# Side-chain swaps in a nanobody against a Macro domain-containing protein

The target is a Macro domain-containing protein.

Target sequence: MSRIRIEKISITDAGTDCIVNAANSELVGGSGVCGAIFNAAGWDQLQKACDAIGHCDTGSAVITPAFKLNAKYIIHAVGPVWHGGHRHEPQLLYSCYQASLKLAEENGCHSIAFPLISAGIYGYPKDQAWRKALQACNDYLEKHPDSDLDIVFAVLDPVILQMGKDELQKQMK

Starting nanobody, numbered sequentially rather than by an antibody scheme: QVQLQESGGGLVQAGGSLRLSCAASGSIESLDFVTWYRQAPGKQREWVATMFSGGLLGYASSVEGRFTLSRDNAKNTVYLQMNSLKPEDTAVYYCNLVLPRGGYWGQGTQVTVSS

A model of the two together, with the target as the first chain:
Amino acid sequence: MSRIRIEKISITDAGTDCIVNAANSELVGGSGVCGAIFNAAGWDQLQKACDAIGHCDTGSAVITPAFKLNAKYIIHAVGPVWHGGHRHEPQLLYSCYQASLKLAEENGCHSIAFPLISAGIYGYPKDQAWRKALQACNDYLEKHPDSDLDIVFAVLDPVILQMGKDELQKQMK
Amino acid sequence: QVQLQESGGGLVQAGGSLRLSCAASGSIESLDFVTWYRQAPGKQREWVATMFSGGLLGYASSVEGRFTLSRDNAKNTVYLQMNSLKPEDTAVYYCNLVLPRGGYWGQGTQVTVSS
């Protein structure tokens, strides 16, 4: 039915071709999803690859090797820090999903796993983050009807998971 | 467009040596981040070694001290010298290169280490 799925799994266990890191613009290893990805990939190895890139603007994404992580690539997507919604946060969040999907497609990936970008310590309201995430993914698939990309959202928190499932069901109508 | 081709695999007895080559062709300016992976039958792909920028080299703990990366920039080739080979080193070895806008994989070369 939908090529967008929401699963209760750690993103490091998604088994998709690409795994998306909720990155900061300095591409430095952090906490939460970012920390889990850096630990699974090999912190030193991934940090060296990120340092060679140096910087990624908010609303954009870059690609690195996955090293020890079970994926072909890691895509580092930089979502906005929430400041109330008046600093273009919705457009920047949309943009980093679009950039990630484009990178995955251009690199021959057939599956991609996302966290709910910016909805953790970056403070993006979770309901609004879900609506924007699903909008960006649906828009991408509609614009690229020949794409065979499968999209997974990997979420562990049961409240955030249910919010996403409810939003996805609403959009399937 | 970049193409990667591995060579140098084969059958070798335990304790022996092989040198794998990863030759890059196409529009490529750097061999930084050429990475070797390996995959044994029925197992997940395993990171082996990476040639980082600035001459830095990284190795998985299982191969450190036995495997050595080097490069020949004139030939656009990265080498993996594998010494003191063990039966558990038996796998298909792949090279991979990730550039800012894209990643490339070779087709793989078989290494078989007999006891």

Every structure and effect described here is a computed prediction, not a measurement.

## 1. F52E + G103L

The binder is altered by F52E + G103L, and its predicted grip on the target is greatly loosened. In the starting design, F52 in CDR2 lies against target Q45, K48 and F67, while the backbone of G103 in CDR3 hydrogen-bonds to target N107. The candidate has no reliable pose, so the cost of a new charge cannot be separated from that of enlarging the glycine.

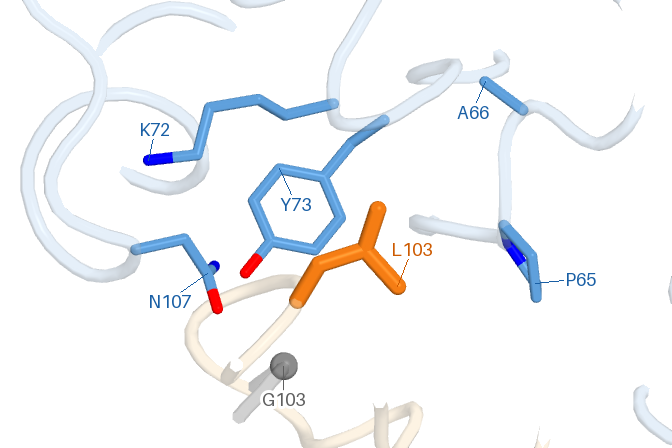
G103L laid onto the earlier pose near target P65, A66, K72, Y73 and N107, with the old side chain gray, the new one orange and target residues blue. In every panel, a dashed line is a polar contact in that particular model; a bond that most other predictions lack is treated as absent in the text.

## 2. F52Y + V98F

F52Y + V98F leaves the nanobody a far weaker predicted binder than the starting design. Binder V98 in CDR3 originally nestles among target I63, T64, P65 and Y73. A phenyl ring may be too large for that site, but the candidate cannot be placed with confidence, and the hydroxyl added at binder position 52 may also contribute.

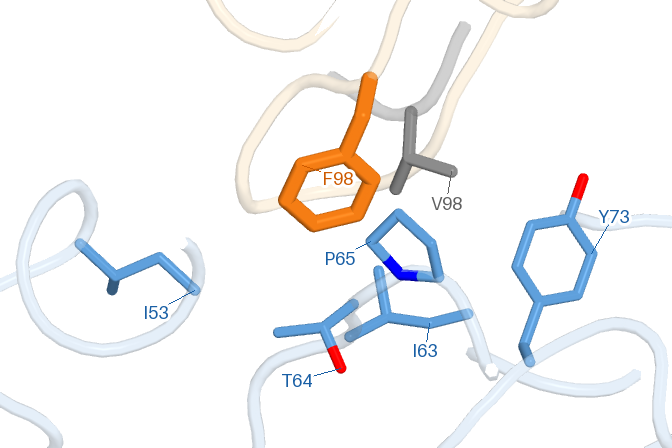
V98F with target I53, I63, T64, P65 and Y73.

## 3. T50N + G102N + G103V + Y104L

If the binder takes on T50N + G102N + G103V + Y104L, its engagement with the target will likely be severely impaired. Binder T50 starts against target F67, while binder G102 and Y104 only graze target N107 and Y73, respectively. Replacing two adjacent glycines may restrict the shapes CDR3 can adopt, although no dependable pose is available to confirm this.

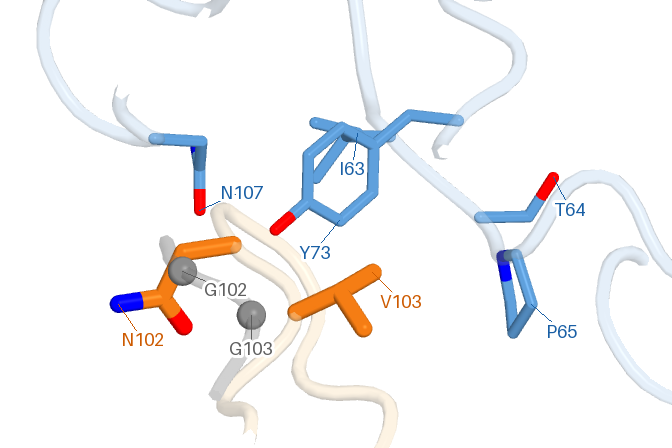
G103V + G102N with target I63, T64, P65, Y73 and N107.

## 4. F33Y + F52L + S53D + L56R

With F33Y + F52L + S53D + L56R, the modelled grip is much looser. In the starting binder, F33 in CDR1 covers target K48, A49 and A52, and binder F52 and L56 also meet that lysine, while S53 has no lasting partner. Arginine beside a lysine could be repulsive, but the new pose is uncertain and no swap can be singled out.

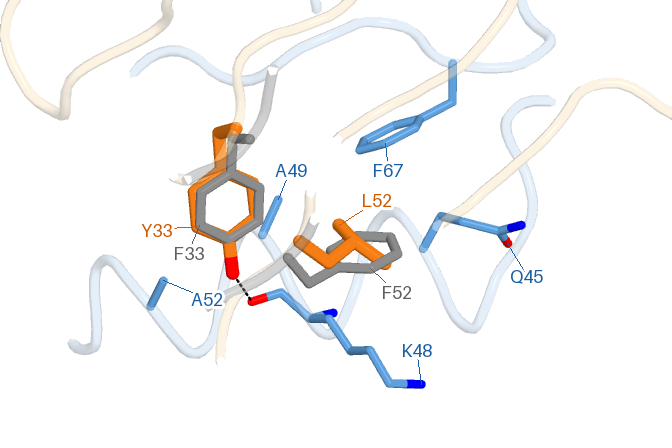
F33Y + F52L with target Q45, K48, A49, A52 and F67.

## 5. G103D + Y104W

G103D + Y104W makes the nanobody a far weaker binder in the prediction. The swaps replace the glycine bonded to target N107 and enlarge a neighbor that only brushes target Y73. No credible binding arrangement emerges. A third loss involving binder G103 suggests that the loop benefits from glycine's small size or backbone freedom.

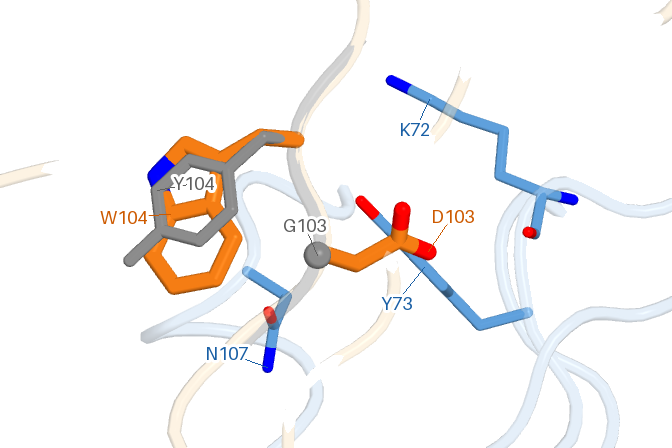
G103D + Y104W laid onto the earlier pose, with target K72, Y73 and N107.

## 6. F33V + G103K

If the binder adopts F33V + G103K, engagement is expected to suffer greatly, so the starting design remains the best design so far. Valine offers less surface than phenylalanine to target K48, A49 and A52, and lysine puts a long, charged chain near target N107. Either could matter, and the candidate's placement is too uncertain to distinguish them.

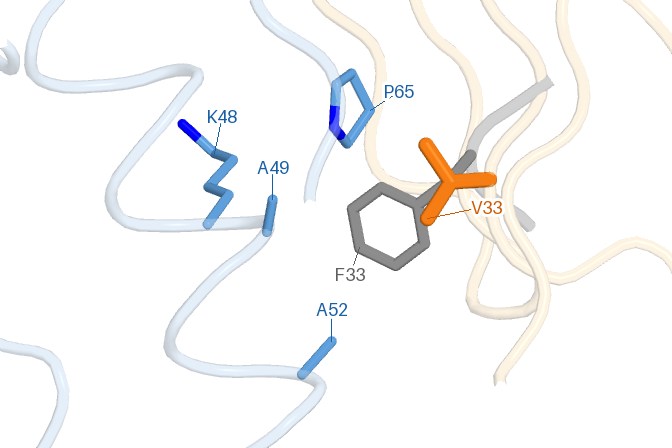
F33V laid onto the earlier pose, with target K48, A49, A52 and P65.

## 7. F52I + G102R

The binder is altered by F52I + G102R, and its predicted grip is tightened. Both swaps are carried forward. Binder I52 gives up the ring's contacts with target Q45, K48 and F67, and binder R102 only skims target I63, E106 and N107.

The gains appear elsewhere in CDR3. Binder P100 forms a backbone-to-backbone hydrogen bond with target I63, while binder R101 rests on target L103 and bonds through its backbone to target N107. A better-seated loop plausibly outweighs the lost aromatic contacts, though neither swap can be credited alone.

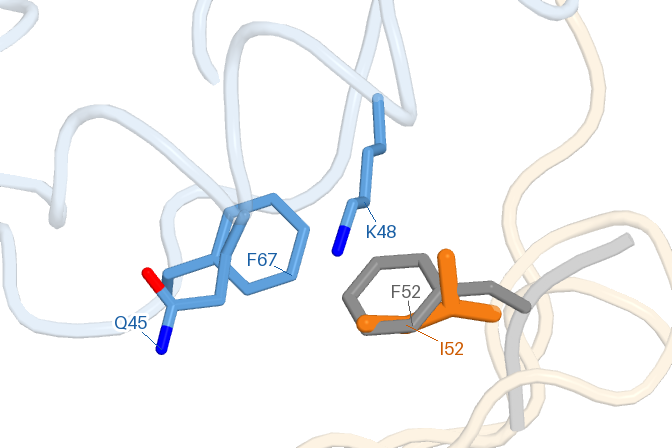
F52I with target Q45, K48 and F67.

## 8. T50S + V98A

T50S + V98A leaves a weaker predicted binder than candidate 7, now the best design so far. Binder S50 still meets target F67, but A98 reaches only target P65, losing I63, T64 and Y73. Underfilling this largely nonpolar patch is the likelier cause, although the serine is not tested separately.

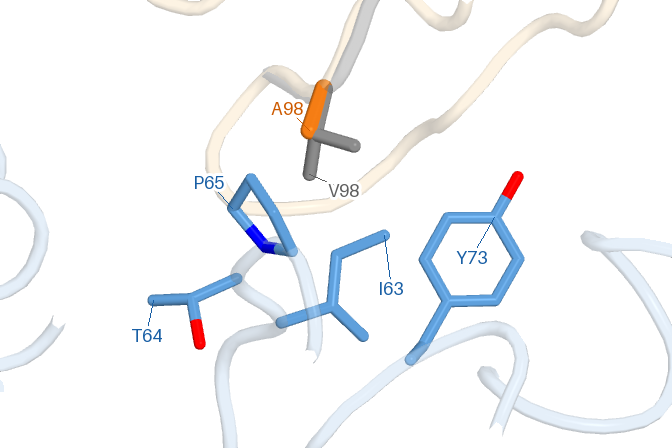
V98A with target I63, T64, P65 and Y73.

## 9. S53H + N96D + P100T + G103E

If the binder takes on S53H + N96D + P100T + G103E, its predicted engagement is severely impaired. Beforehand, binder P100 touches target I53 as well as bonding to I63, and binder N96 lightly meets target Y73. Removing both a rigid proline and a flexible glycine may reshape CDR3, which also gains two acidic groups. Without a trustworthy pose, this remains conjecture.

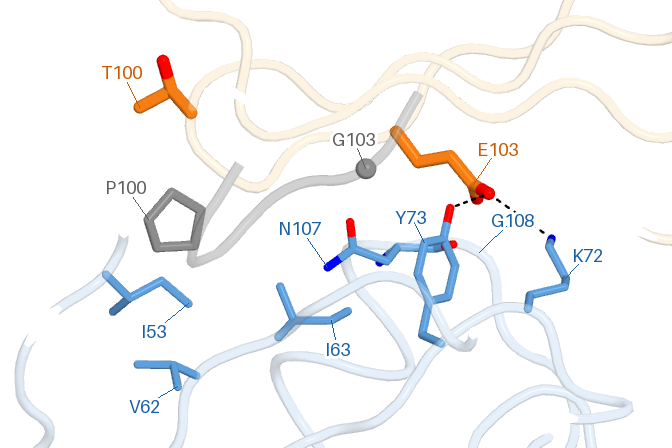
G103E + P100T with target I53, V62, I63, K72, Y73, N107 and G108.

## 10. I52T + G58L

Altering the binder by I52T + G58L tightens its modelled grip, and this candidate becomes the best design so far. Neither position has a stable contact in candidate 7. Now binder T52 meets target A52, and L58 lies against target K48 and F67, where leucine suits the lysine's hydrocarbon stem and the aromatic ring.

The pose also shifts. Binder F33 leaves target A49 and A52 for I63, T64 and Y73, and binder W47 loses target K68. The benefit may come from the new contacts, the repositioning or both.

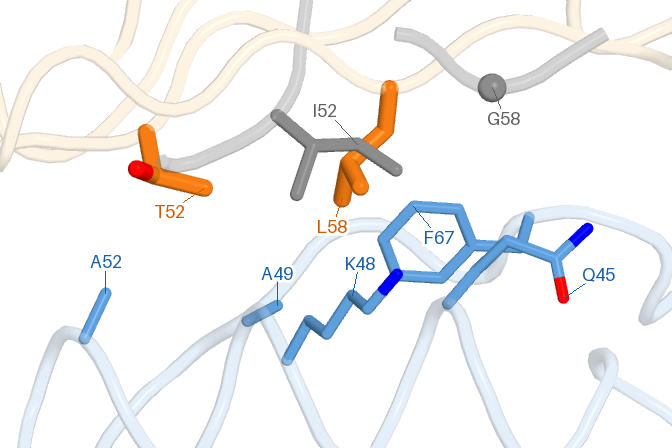
G58L + I52T with target Q45, K48, A49, A52 and F67.

## 11. F33I + S53N

F33I + S53N yields a far weaker predicted binder than candidate 10. Binder F33 spans target I63, T64, P65 and Y73, whereas I33 reaches only A49 and P65. Binder position 53 loses a faint touch on target A52.

Elsewhere, binder L58 leaves target F67, and hydrogen bonds from binder Y37 to the target K72 backbone and from binder N96 to target Y73 disappear. New contacts by binder T50 and V98 apparently do not compensate, suggesting that the broad ring helps seat the interface.

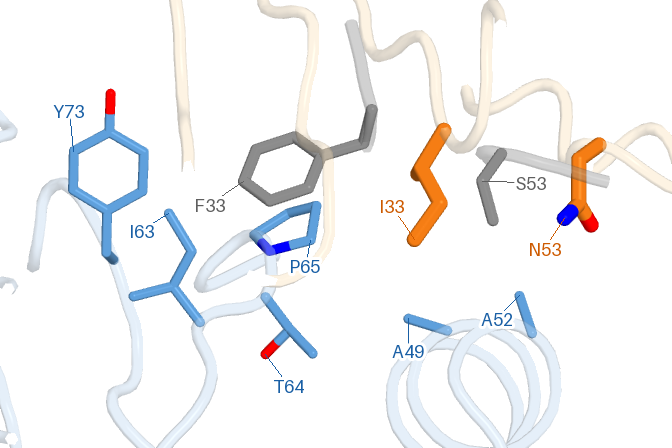
F33I + S53N with target A49, A52, I63, T64, P65 and Y73.

## 12. D32Q + T52I + S53R + V98I

If the binder takes on D32Q + T52I + S53R + V98I, its engagement is expected to be enhanced. All four swaps enter the best design so far. Binder V98 meets only target Y73 in candidate 10, whereas I98, one carbon larger, also reaches T64 and P65. Binder position 52 moves from target A52 to K48, Q32 grazes target I53, and R53 has no consistent partner.

Binder F33 trades target I63 and Y73 for A49 and I53, binder W47 regains target K68, and binder Y37 loses its bond to target K72. Fuller nonpolar packing is a reasonable explanation, but the gain belongs to the set.

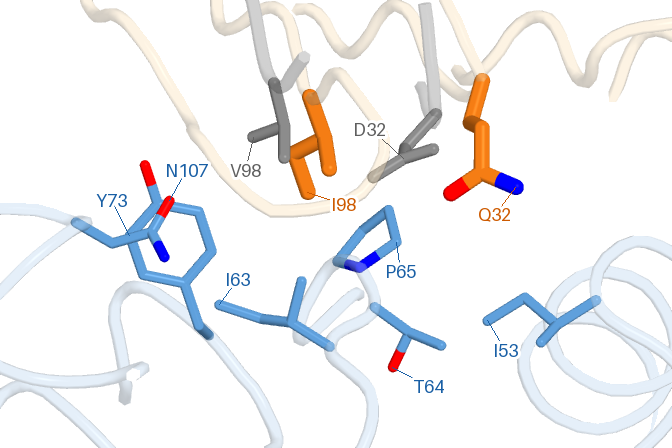
V98I + D32Q with target I53, I63, T64, P65, Y73 and N107.

## 13. F33L + I98F

The binder is altered by F33L + I98F, and its computed grip is far looser than that of candidate 12. Binder F33 and I98 share target T64 and P65, so the swaps move an aromatic ring between neighboring sites. No reliable pose results, which suggests that the ring and the aliphatic chain are not interchangeable.

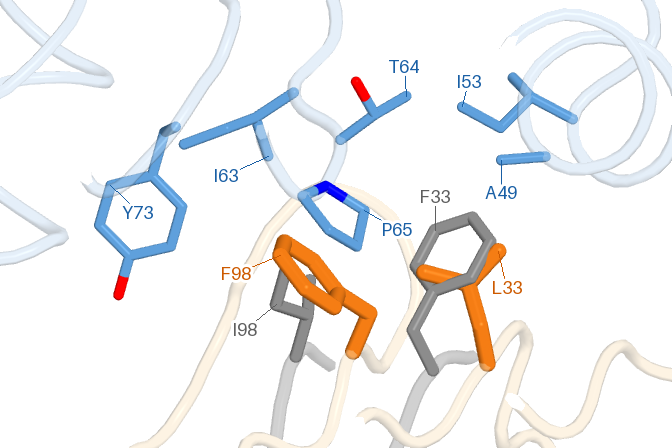
I98F + F33L with target A49, I53, I63, T64, P65 and Y73.

## 14. T50E + G103P

T50E + G103P leaves a much weaker binder in the prediction. Glutamate brings a charge to where binder T50 meets nonpolar target F67, and proline constrains the backbone that bonds to target N107. Both are plausible liabilities, but the candidate's own contacts cannot be established.

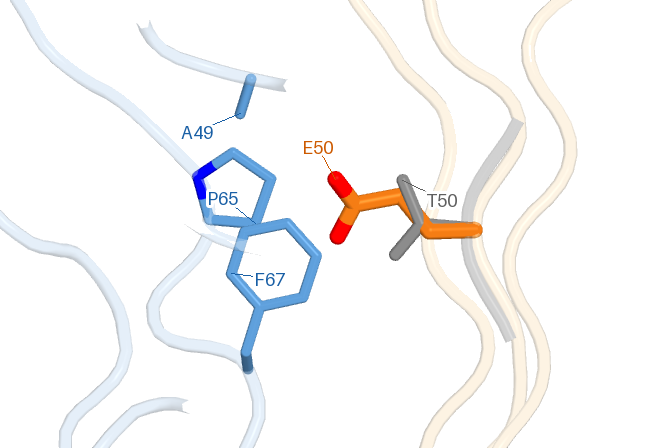
T50E laid onto the earlier pose, with target A49, P65 and F67.

## 15. T35S + T50Y

If the binder adopts T35S + T50Y, its engagement is predicted to fall sharply. Binder T35 has only marginal contact with target P65, while T50 sits directly against target F67. Tyrosine may crowd a space that suits threonine, though no convincing pose is available to show a clash.

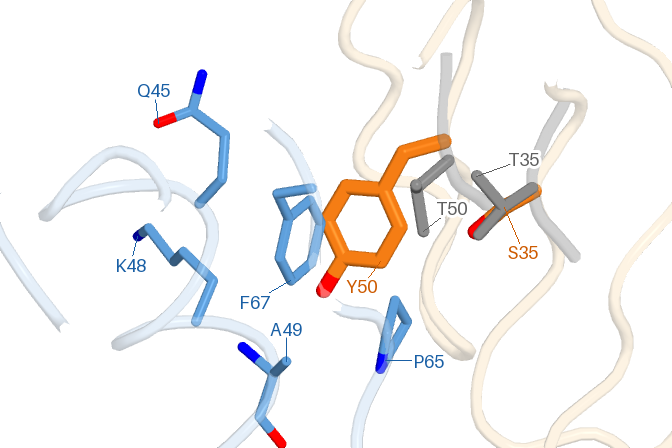
T50Y + T35S with target Q45, K48, A49, P65 and F67.

## 16. T50V + I52L

With T50V + I52L, the modelled grip is loosened. Binder V50 keeps target F67, and L52 keeps target K48 while adding A49, but binder W47 loses target K68. These small changes do not clearly explain the decline. The threonine hydroxyl or the branching of isoleucine may matter in ways that contacts do not reveal.

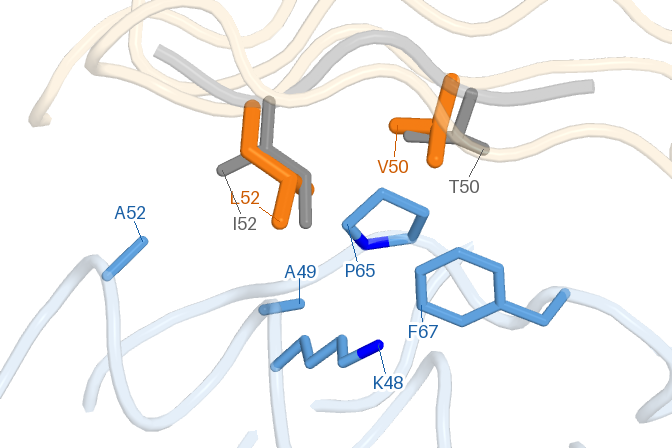
I52L + T50V with target K48, A49, A52, P65 and F67.

## 17. T50A + I52L + N96V + G103P

T50A + I52L + N96V + G103P leaves a far weaker predicted binder than candidate 12. Binder A50 scarcely reaches target F67, while L52 spreads over target K48, A49 and A52. Binder V96 leans on target Y73, and P103 on target Y73 and N107, but both positions lose their hydrogen bonds.

Binder T35 also settles onto target P65, and binder I98 loses target T64. The added nonpolar contact appears to be a poor substitute for the lost bonds and packing.

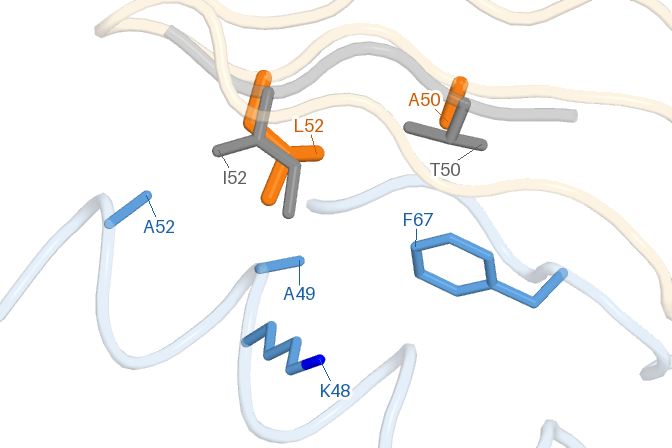
I52L + T50A with target K48, A49, A52 and F67.

## 18. I98L + R101G

If the binder takes on I98L + R101G, its predicted engagement is roughly preserved, and the swaps are not carried forward. Binder L98 covers target T64, P65 and Y73 just as isoleucine does. Binder R101 by now only brushes target L103, E106 and N107, while G101 makes a backbone hydrogen bond to N107. The arginine side chain seems dispensable here, although the two swaps could offset each other.

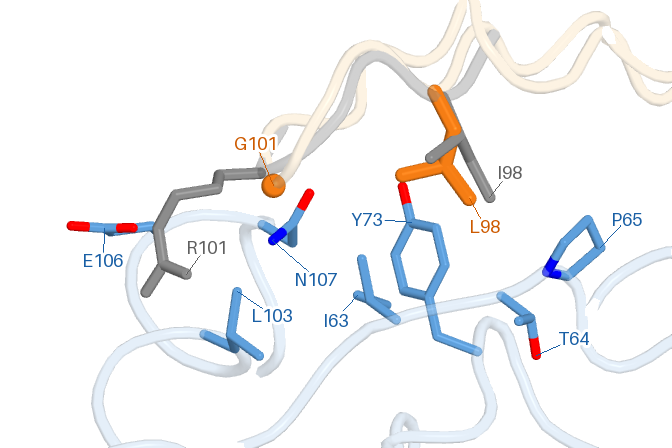
I98L + R101G with target I63, T64, P65, Y73, L103, E106 and N107.

## The final design and what the predictions favor

Candidate 12 is the best overall, with a confidently modelled interface and far better predicted binding than the start. It accumulates the swaps of candidates 7, 10 and 12, for a net change of D32Q + F52I + S53R + G58L + V98I + G102R.

Final sequence: QVQLQESGGGLVQAGGSLRLSCAASGSIESLQFVTWYRQAPGKQREWVATMIRGGLLLYASSVEGRFTLSRDNAKNTVYLQMNSLKPEDTAVYYCNLILPRRGYWGQGTQVTVSS

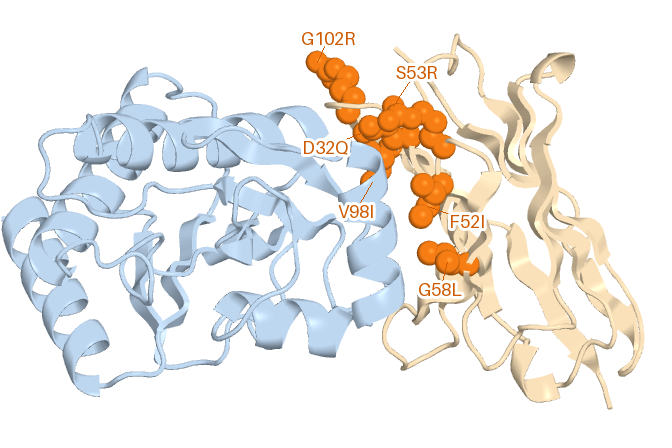
The whole final complex, with the target pale blue, the binder pale orange and side chains that differ from the start as orange spheres.

The predictions favor a closely fitted nonpolar center, although every preference is inferred from combined swaps. Binder position 33 suits phenylalanine, which covers target A49, I53, T64 and P65. Position 98 suits isoleucine or leucine against target T64, P65 and Y73. Target F67 is met by binder W47 and the compact T50, while the aliphatic binder residues I52, L56 and L58 surround target K48. Threonine at position 52 also appears in an improved design.

Around this center, the predictions favor keeping the hydrogen bonds from binder N96 and W105 to target Y73, from binder R102 to the backbone of target E106, and from the binder G103 backbone to target N107. They argue against alanine or phenylalanine at binder position 98, and against trading these bonds for more nonpolar contact. Above all, they favor retaining binder F33, T50 and G103, since every candidate that replaces one of them is predicted to bind less well.